Side-chain substitutions in a minibinder against HigB

The starting design was an 88-residue minibinder that laid its second and third helices, and the acidic loop between them, against the mRNA interferase HigB from Gammaproteobacteria.

Target sequence: MHVISIKPFHEAAKKYPNRRLAIMDAYRVLRKANFKSPDEMRKVFPSLGNFKYEDKWWIVDIGGNKLRLIAFIQFMHNRMYVKHIFSHGSN

Starting design: SEEMRRLVRLMLEIGDAFREIIRSPDASPELREDLRDMLVISRHELEDLEDDADTIQNLRNFVESMKETFRKYAGNPLARRLGRRFLN

Computed backbone of the complex, before any changes:
């Protein structure tokens, strides 16, 4: 997918250095993927769910379920805006 | 920085053009949805502004995505006319 924002990945990697490789691996997987639907994305990211009942806002666990990623996703345009990556325990 | 201010101004100007296209009776449902989604992203980019290299690069990339949206919908006369200022 076209991942518009790398900054949350860089910030998370600095904030959680023991998970840096898992964070940057998640970025690489998202960049290489071409998910046409939530069902296709859920096959790679089983934790994928809607965020706070908002249409097109999604939440997914990364880094062995230690981190959460919040993103706006346009599946039909292969476009993804990552807003936040944070620890489950911190937010 | 001068670059950050330039990019923010440009995002706001393109955003105004997108809102005008969305209000047009000639915009297809697909065009309207894509532009509304780009405006959602734009609002969130502008909420988290920090004057650093990652933020500036994100804004550059997003501005290019906004410009590509004008190219994608160049078949719409209003999108073509309004996009001319930004595509050179």
């Amino acid at each position: 997918m076209h991942v518009i924002s790398i900054k949350p990945f860089h910030e998370a990697a600095k904030k959680y250095p023991n998970r840096r490789l898992a964070i940057m691996d998640a970025y690489r997987v998202l960049r290489k993927a071409n998910f046409k639907s939530p069902d296709e994305m859920r096959k790679v990211f089983p934790s994928l769910g809607n965020f706070k009942y908002e249409d097109k806002w999604w939440i997914v666990d990364i880094g062995g379920n230690k981190l959460r990623l919040i993103a706006f996703i346009q599946f039909m345009h292969n476009r993804m805006y990552v807003k936040h990556i944070f620890s489950h325990g911190s937010n | 920085s001068e670059e950050m201010r330039r990019l923010v101004r440009l995002m706001l100007e393109i955003g105004d053009a997108f809102r005008e296209i969305i209000r047009s009776p000639d915009a297809s449902p697909e065009l309207r949805e894509d532009l509304r989604d780009m405006l959602v992203i734009s609002r969130h980019e502008l909420e988290d502004l920090e004057d650093d290299a990652d933020t500036i690069q994100n804004l550059r990339n997003f501005v290019e995505s906004m410009k590509e949206t004008f190219r994608k919908y160049a078949g719409n006369p209003l999108a073509r006319r309004l996009g001319r200022r930004f595509l050179n």

Helix 2 lay across the target's strands, the loop faced the target's Lys7 and Lys83, and helix 3 ran past the target's N-terminal residues. All structures and binding outcomes here were predicted, not measured. Each mutant was compared with the reference, the best design up to that point. Target residues are always identified as such; all others belong to the binder.

The first mutant, Glu33Asp+Asp37Asn, altered two helix 2 residues that formed salt bridges with HigB's Lys56. Asp37 also touched the target's Phe72 and hydrogen-bonded to its Gln74. The modelled interface deteriorated sharply, and no reliable pose emerged. Shortening one acid and neutralizing the other probably undermined the pairing with the lysine, though their effects could not be separated.

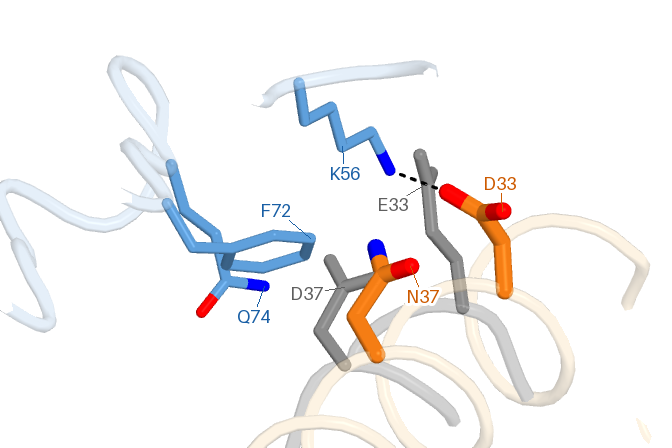
Glu33Asp+Asp37Asn near HigB's Lys56, Phe72 and Gln74, with old side chains gray, new ones orange and target residues blue. Only one of the repeated predictions is pictured each time, with dashes for its possible hydrogen bonds; a bond that most other predictions lack is treated as absent in the text.

Ile41Tyr+Asp52Pro replaced a helix 2 isoleucine nestled against HigB's Ile4, Phe72 and Tyr81, and a loop aspartate paired with its Lys7. A large deterioration followed, leaving the binder's placement uncertain. Tyrosine may have crowded the hydrophobic patch, or proline may have cost the loop its charge and shape.

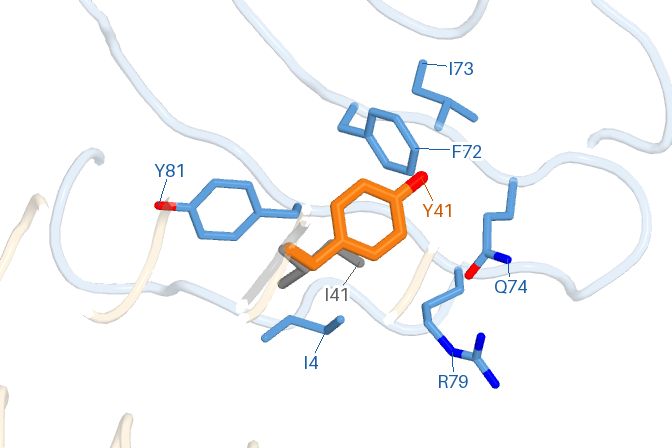
Ile41Tyr, overlaid on the reference pose, among HigB's Ile4, Phe72 and Tyr81.

Glu50Asn neutralized a loop residue that bridged to the target's Lys7 but sat near its like-charged Glu11. The modelled interface held steady, and the reference was kept. Asn50 only grazed the lysine, so lost attraction and relieved repulsion may have cancelled.

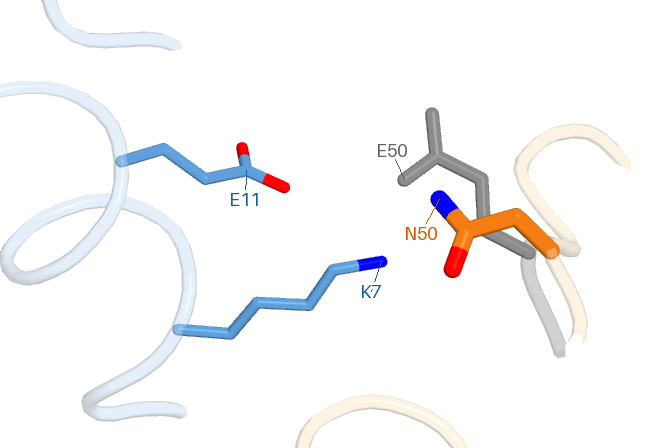
Glu50Asn beside HigB's Lys7 and Glu11.

In helix 3, Thr55Glu changed a residue hydrogen-bonded to HigB's Lys7. The modelled interface deteriorated. Glu55 made a salt bridge with that lysine, but Ile41 lost its packing against the target's Ile4, and His44 against the target's Lys83. Accommodating the longer side chain perhaps disturbed helix 2.

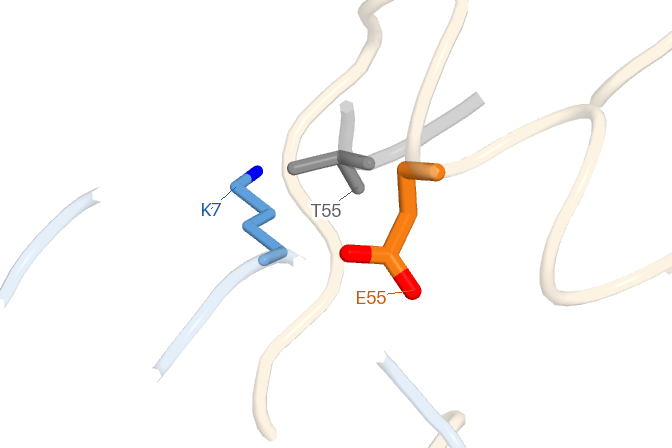
Thr55Glu next to HigB's Lys7.

Asp52Glu added one methylene to a loop acid paired with the target's Lys7. This made the modelled interface far worse, with no dependable pose. Since the charge was unchanged, the position probably depended on aspartate's short reach or its fit in the loop.

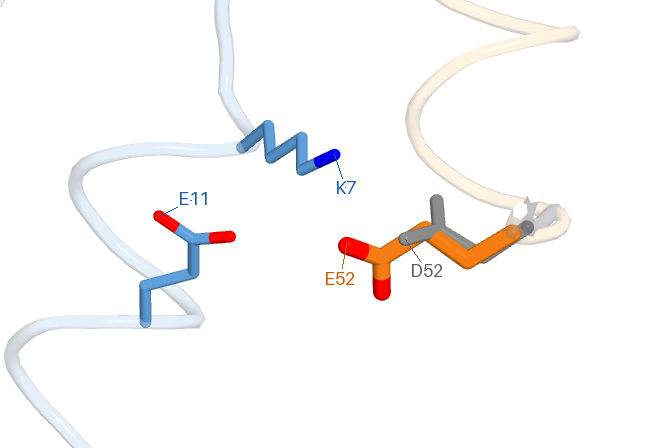
Asp52Glu, overlaid on the reference pose, with HigB's Lys7 and Glu11.

Val40Met+Asn58Glu lengthened a helix 2 residue resting on HigB's Phe72 and a helix 3 residue resting on its Ser5. The result was a poorer modelled interface. Met40 additionally reached the target's Trp57 and Glu58 hydrogen-bonded to the serine, but Ile41, His44 and Asp48 lost contacts with the target's Ile4, Trp57 and Lys83, respectively. The larger side chains may have displaced their neighbours.

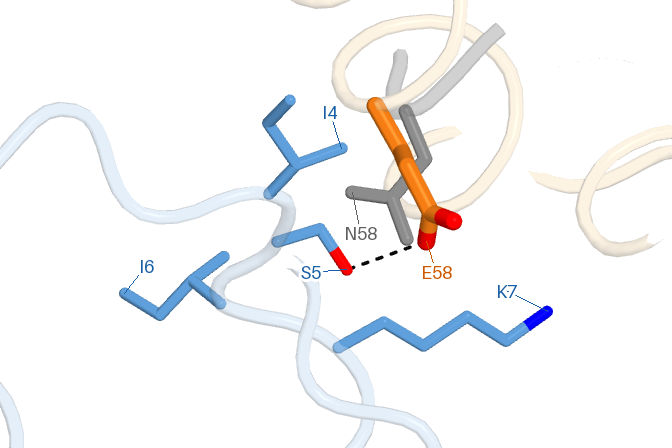
Asn58Glu alongside HigB's Ile4, Ser5, Ile6 and Lys7.

Asn58Asp swapped the amide lying against the target's Ser5 for an acid of similar size. The modelled interface improved greatly, and this mutant became the reference. Asp58 kept the serine contact and added hydrogen bonds to the backbone of HigB's Ile6 and Lys7. These residues begin a helix, where exposed backbone NH groups likely suited a short carboxylate.

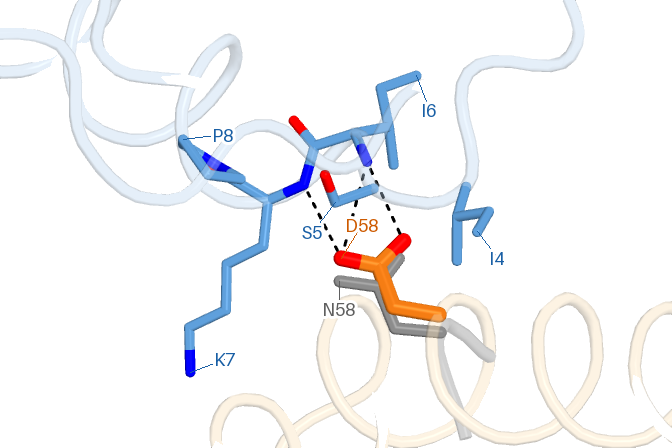
Asn58Asp with HigB's Ser5, Ile6, Lys7 and Pro8.

Asp34Phe replaced a helix 2 acid that hydrogen-bonded to HigB's Gln74, touched its His77 and bridged to its Arg79. Here the modelled interface deteriorated. Phe34 retained only the histidine contact, and its bulky ring was plausibly a poor match for these polar surroundings.

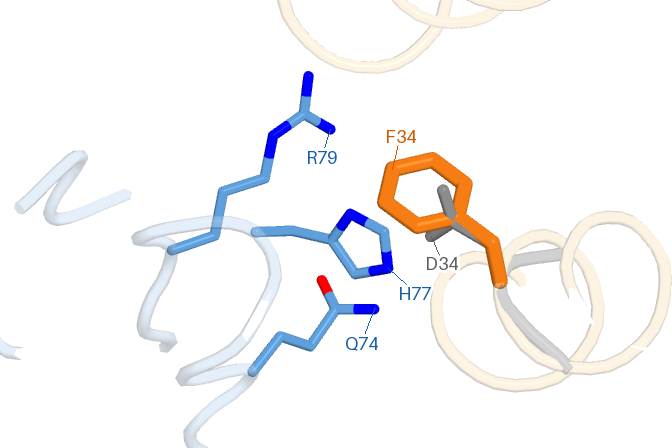
Asp34Phe facing HigB's Gln74, His77 and Arg79.

Asp34Glu+Glu45Asp lengthened that same acid and shortened another in helix 2, which lay against the target's Tyr81. The modelled interface was neither better nor worse, so the reference stood. The pose shifted, Glu34 had no stable partner, and Asp45 hydrogen-bonded to the tyrosine. Either Asp34's contacts were dispensable, or gains such as Val40 meeting HigB's Trp57 and Tyr81 compensated.

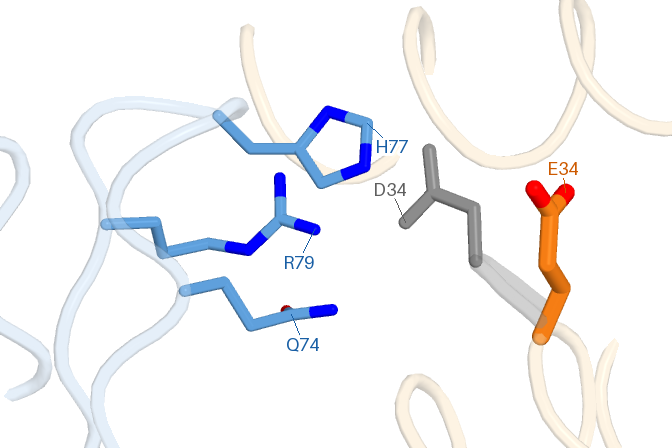
Asp34Glu near HigB's Gln74, His77 and Arg79.

Asp37Asn+Asp58Phe removed two carboxylates, one paired with HigB's Lys56 and one bonded to the backbone of its Ile6 and Lys7. The modelled interface deteriorated severely, and the binder could not be placed with confidence. Phenylalanine cannot accept those backbone hydrogen bonds, but Asp37Asn, shared with the first mutant, may also have contributed.

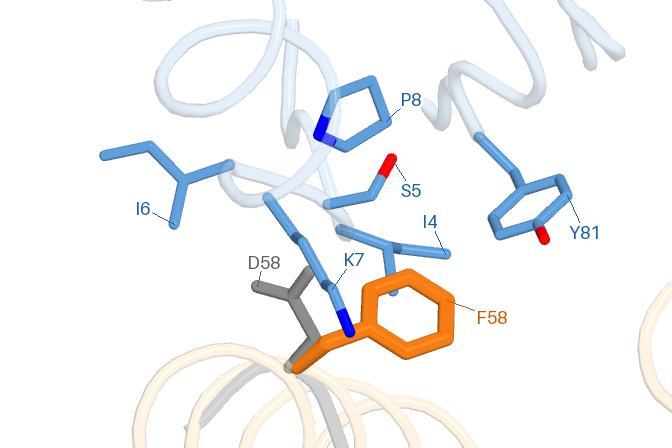
Asp58Phe, overlaid on the reference pose, by HigB's Ser5, Ile6 and Lys7.

Glu45Gln+Phe62Val neutralized the acid against the target's Tyr81 and shrank a helix 3 residue against its Ile4. The modelled interface improved, and both substitutions were carried forward. Gln45 added a hydrogen bond to the tyrosine, while Val62 only brushed those two target residues. Asn61 now engaged HigB's Ile4, and Asp48 bridged to its Lys7. Removing the ring may have let helix 3 settle, but neither substitution was tested alone.

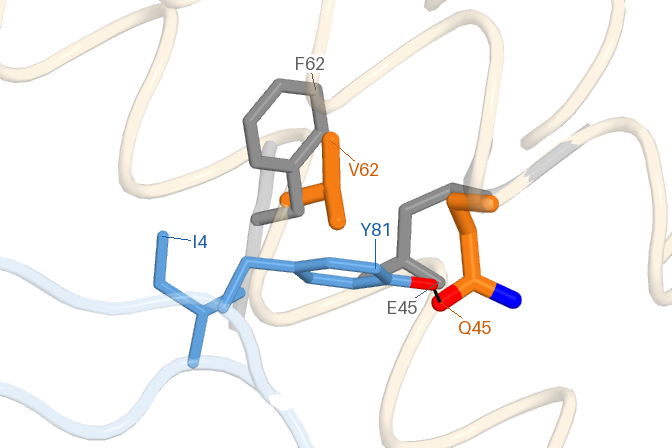
Glu45Gln+Phe62Val around HigB's Ile4 and Tyr81.

Asp37Met+Met38Asp exchanged helix 2 neighbours, the first contacting HigB's Lys56, Phe72 and Gln74, the second its Arg79. The exchange left the modelled interface worse. Met37 preserved the packing but lost the salt bridge and hydrogen bond. Asp38 paired with the arginine while Asp34 ceased to, and Ile41 left the target's Ile4. The new bridge apparently did not repay these losses.

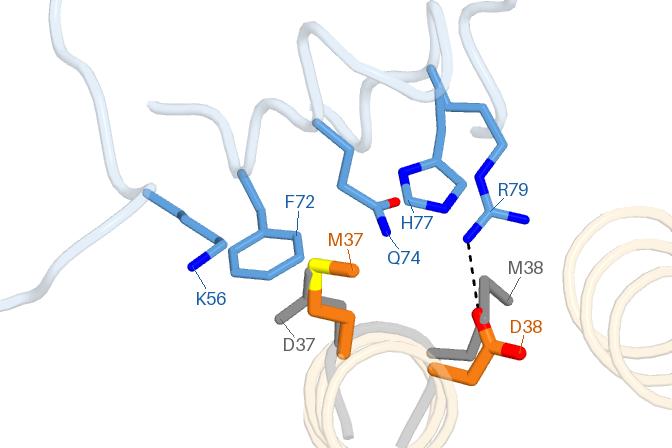
Asp37Met+Met38Asp with HigB's Lys56, Phe72, Gln74 and Arg79.

Asp52Ile put a branched hydrocarbon in place of the loop acid bridging to the target's Lys7. The modelled interface deteriorated steeply and yielded no trustworthy pose. Together with Asp52Glu, this suggested a specific need for aspartate.

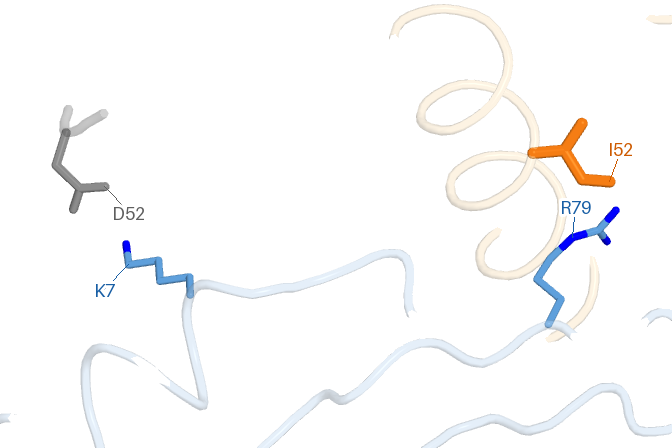
Asp52Ile, overlaid on the reference pose, with HigB's Lys7 and Arg79.

Lys72Tyr changed a helix 3 residue hydrogen-bonded to HigB's His77. An improvement in the modelled interface made this the new reference. Tyr72 lay against the histidine, which gained a hydrogen bond from Asp34 as that acid released the target's Gln74 and Arg79. Val62 also settled against the target's Tyr81. An aromatic ring probably suited the histidine better than a flexible cation on this already basic surface.

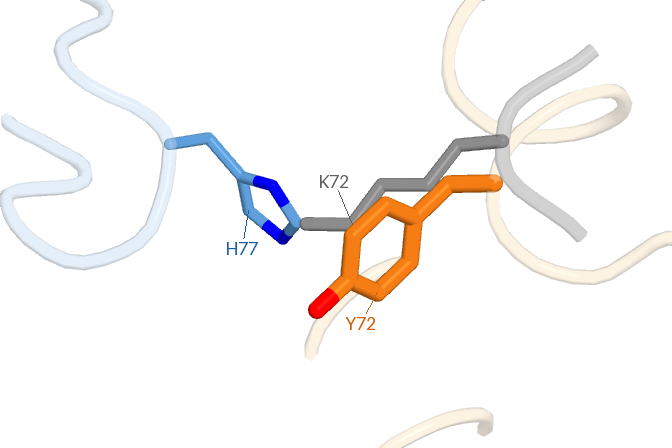
Lys72Tyr beside HigB's His77.

Gln57Arg altered a helix 3 position with no persistent target contact. The modelled interface was essentially unchanged, and the substitution was not kept. Arg57 reached HigB's Ile6 and Asn61 hydrogen-bonded to the backbone of its Ile4, but these contacts seemed to add little.

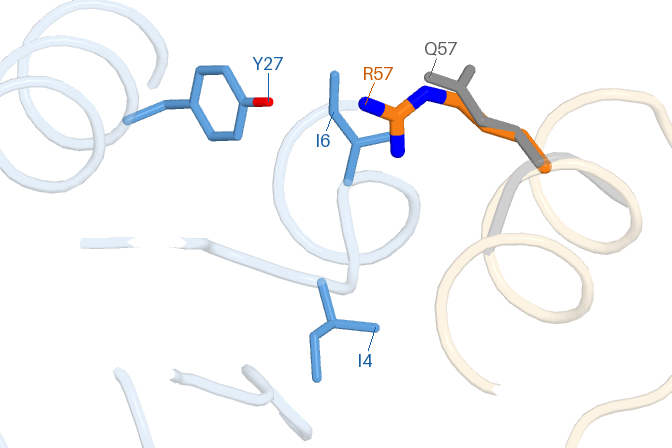
Gln57Arg near HigB's Ile4, Ile6 and Tyr27.

Ser65Asp placed an acid where a helix 3 serine touched the target's Arg79. The modelled interface deteriorated greatly. Asp65 bridged to that arginine and hydrogen-bonded to HigB's His2 and Tyr81, yet Met38, Val40 and Ile41 lost packing against its Arg79, Trp57 and Ile4, respectively. The polar gains may have come at the expense of helix 2's hydrophobic fit.

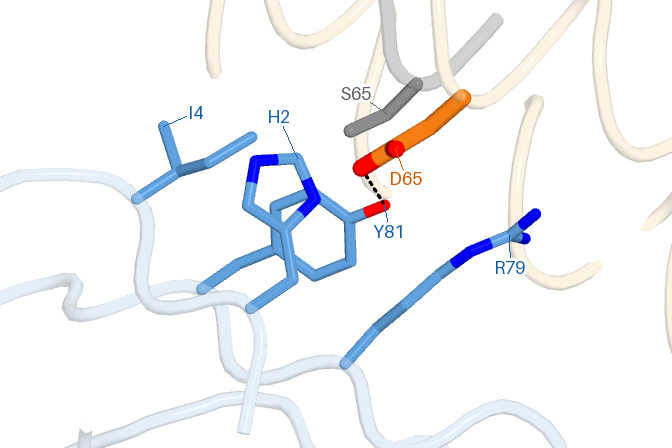
Ser65Asp among HigB's His2, Ile4, Arg79 and Tyr81.

The best design overall carried Asn58Asp+Glu45Gln+Phe62Val+Lys72Tyr. Its interface was confidently predicted and far better than that of the start.

Final design: SEEMRRLVRLMLEIGDAFREIIRSPDASPELREDLRDMLVISRHQLEDLEDDADTIQDLRNVVESMKETFRYYAGNPLARRLGRRFLN

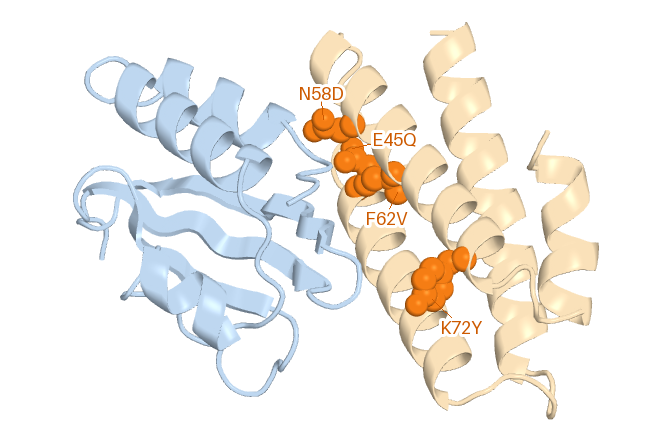
The final complex, with HigB pale blue, the binder pale orange and side chains that differ from the start as orange spheres.

The predictions favor a binder that surrounds a hydrophobic centre with precisely placed acids. Val40 and Ile41 cover HigB's Ile4, Trp57, Phe72 and Tyr81, while Glu33 and Asp37 meet its Lys56, and His44 and Glu47 its Lys83. The clearest preferences are for aspartate at 52, facing the target's Lys7, and at 58, capping the target helix that begins at Ile6. Tyrosine at 72 suits HigB's His77, and glutamine at 45 with valine at 62 is favored as a pair. Positions 50 and 57 appear more tolerant.

The predictions disfavor lengthening Asp52 or making it hydrophobic, phenylalanine at 34, glutamate at 55 and aspartate at 65. Asp37 is probably best kept, although it was never changed alone. They also argue against new salt bridges or hydrogen bonds that disturb the central packing: wherever a modelled pose separated Ile41 from HigB's Ile4, the interface deteriorated despite added polar contacts.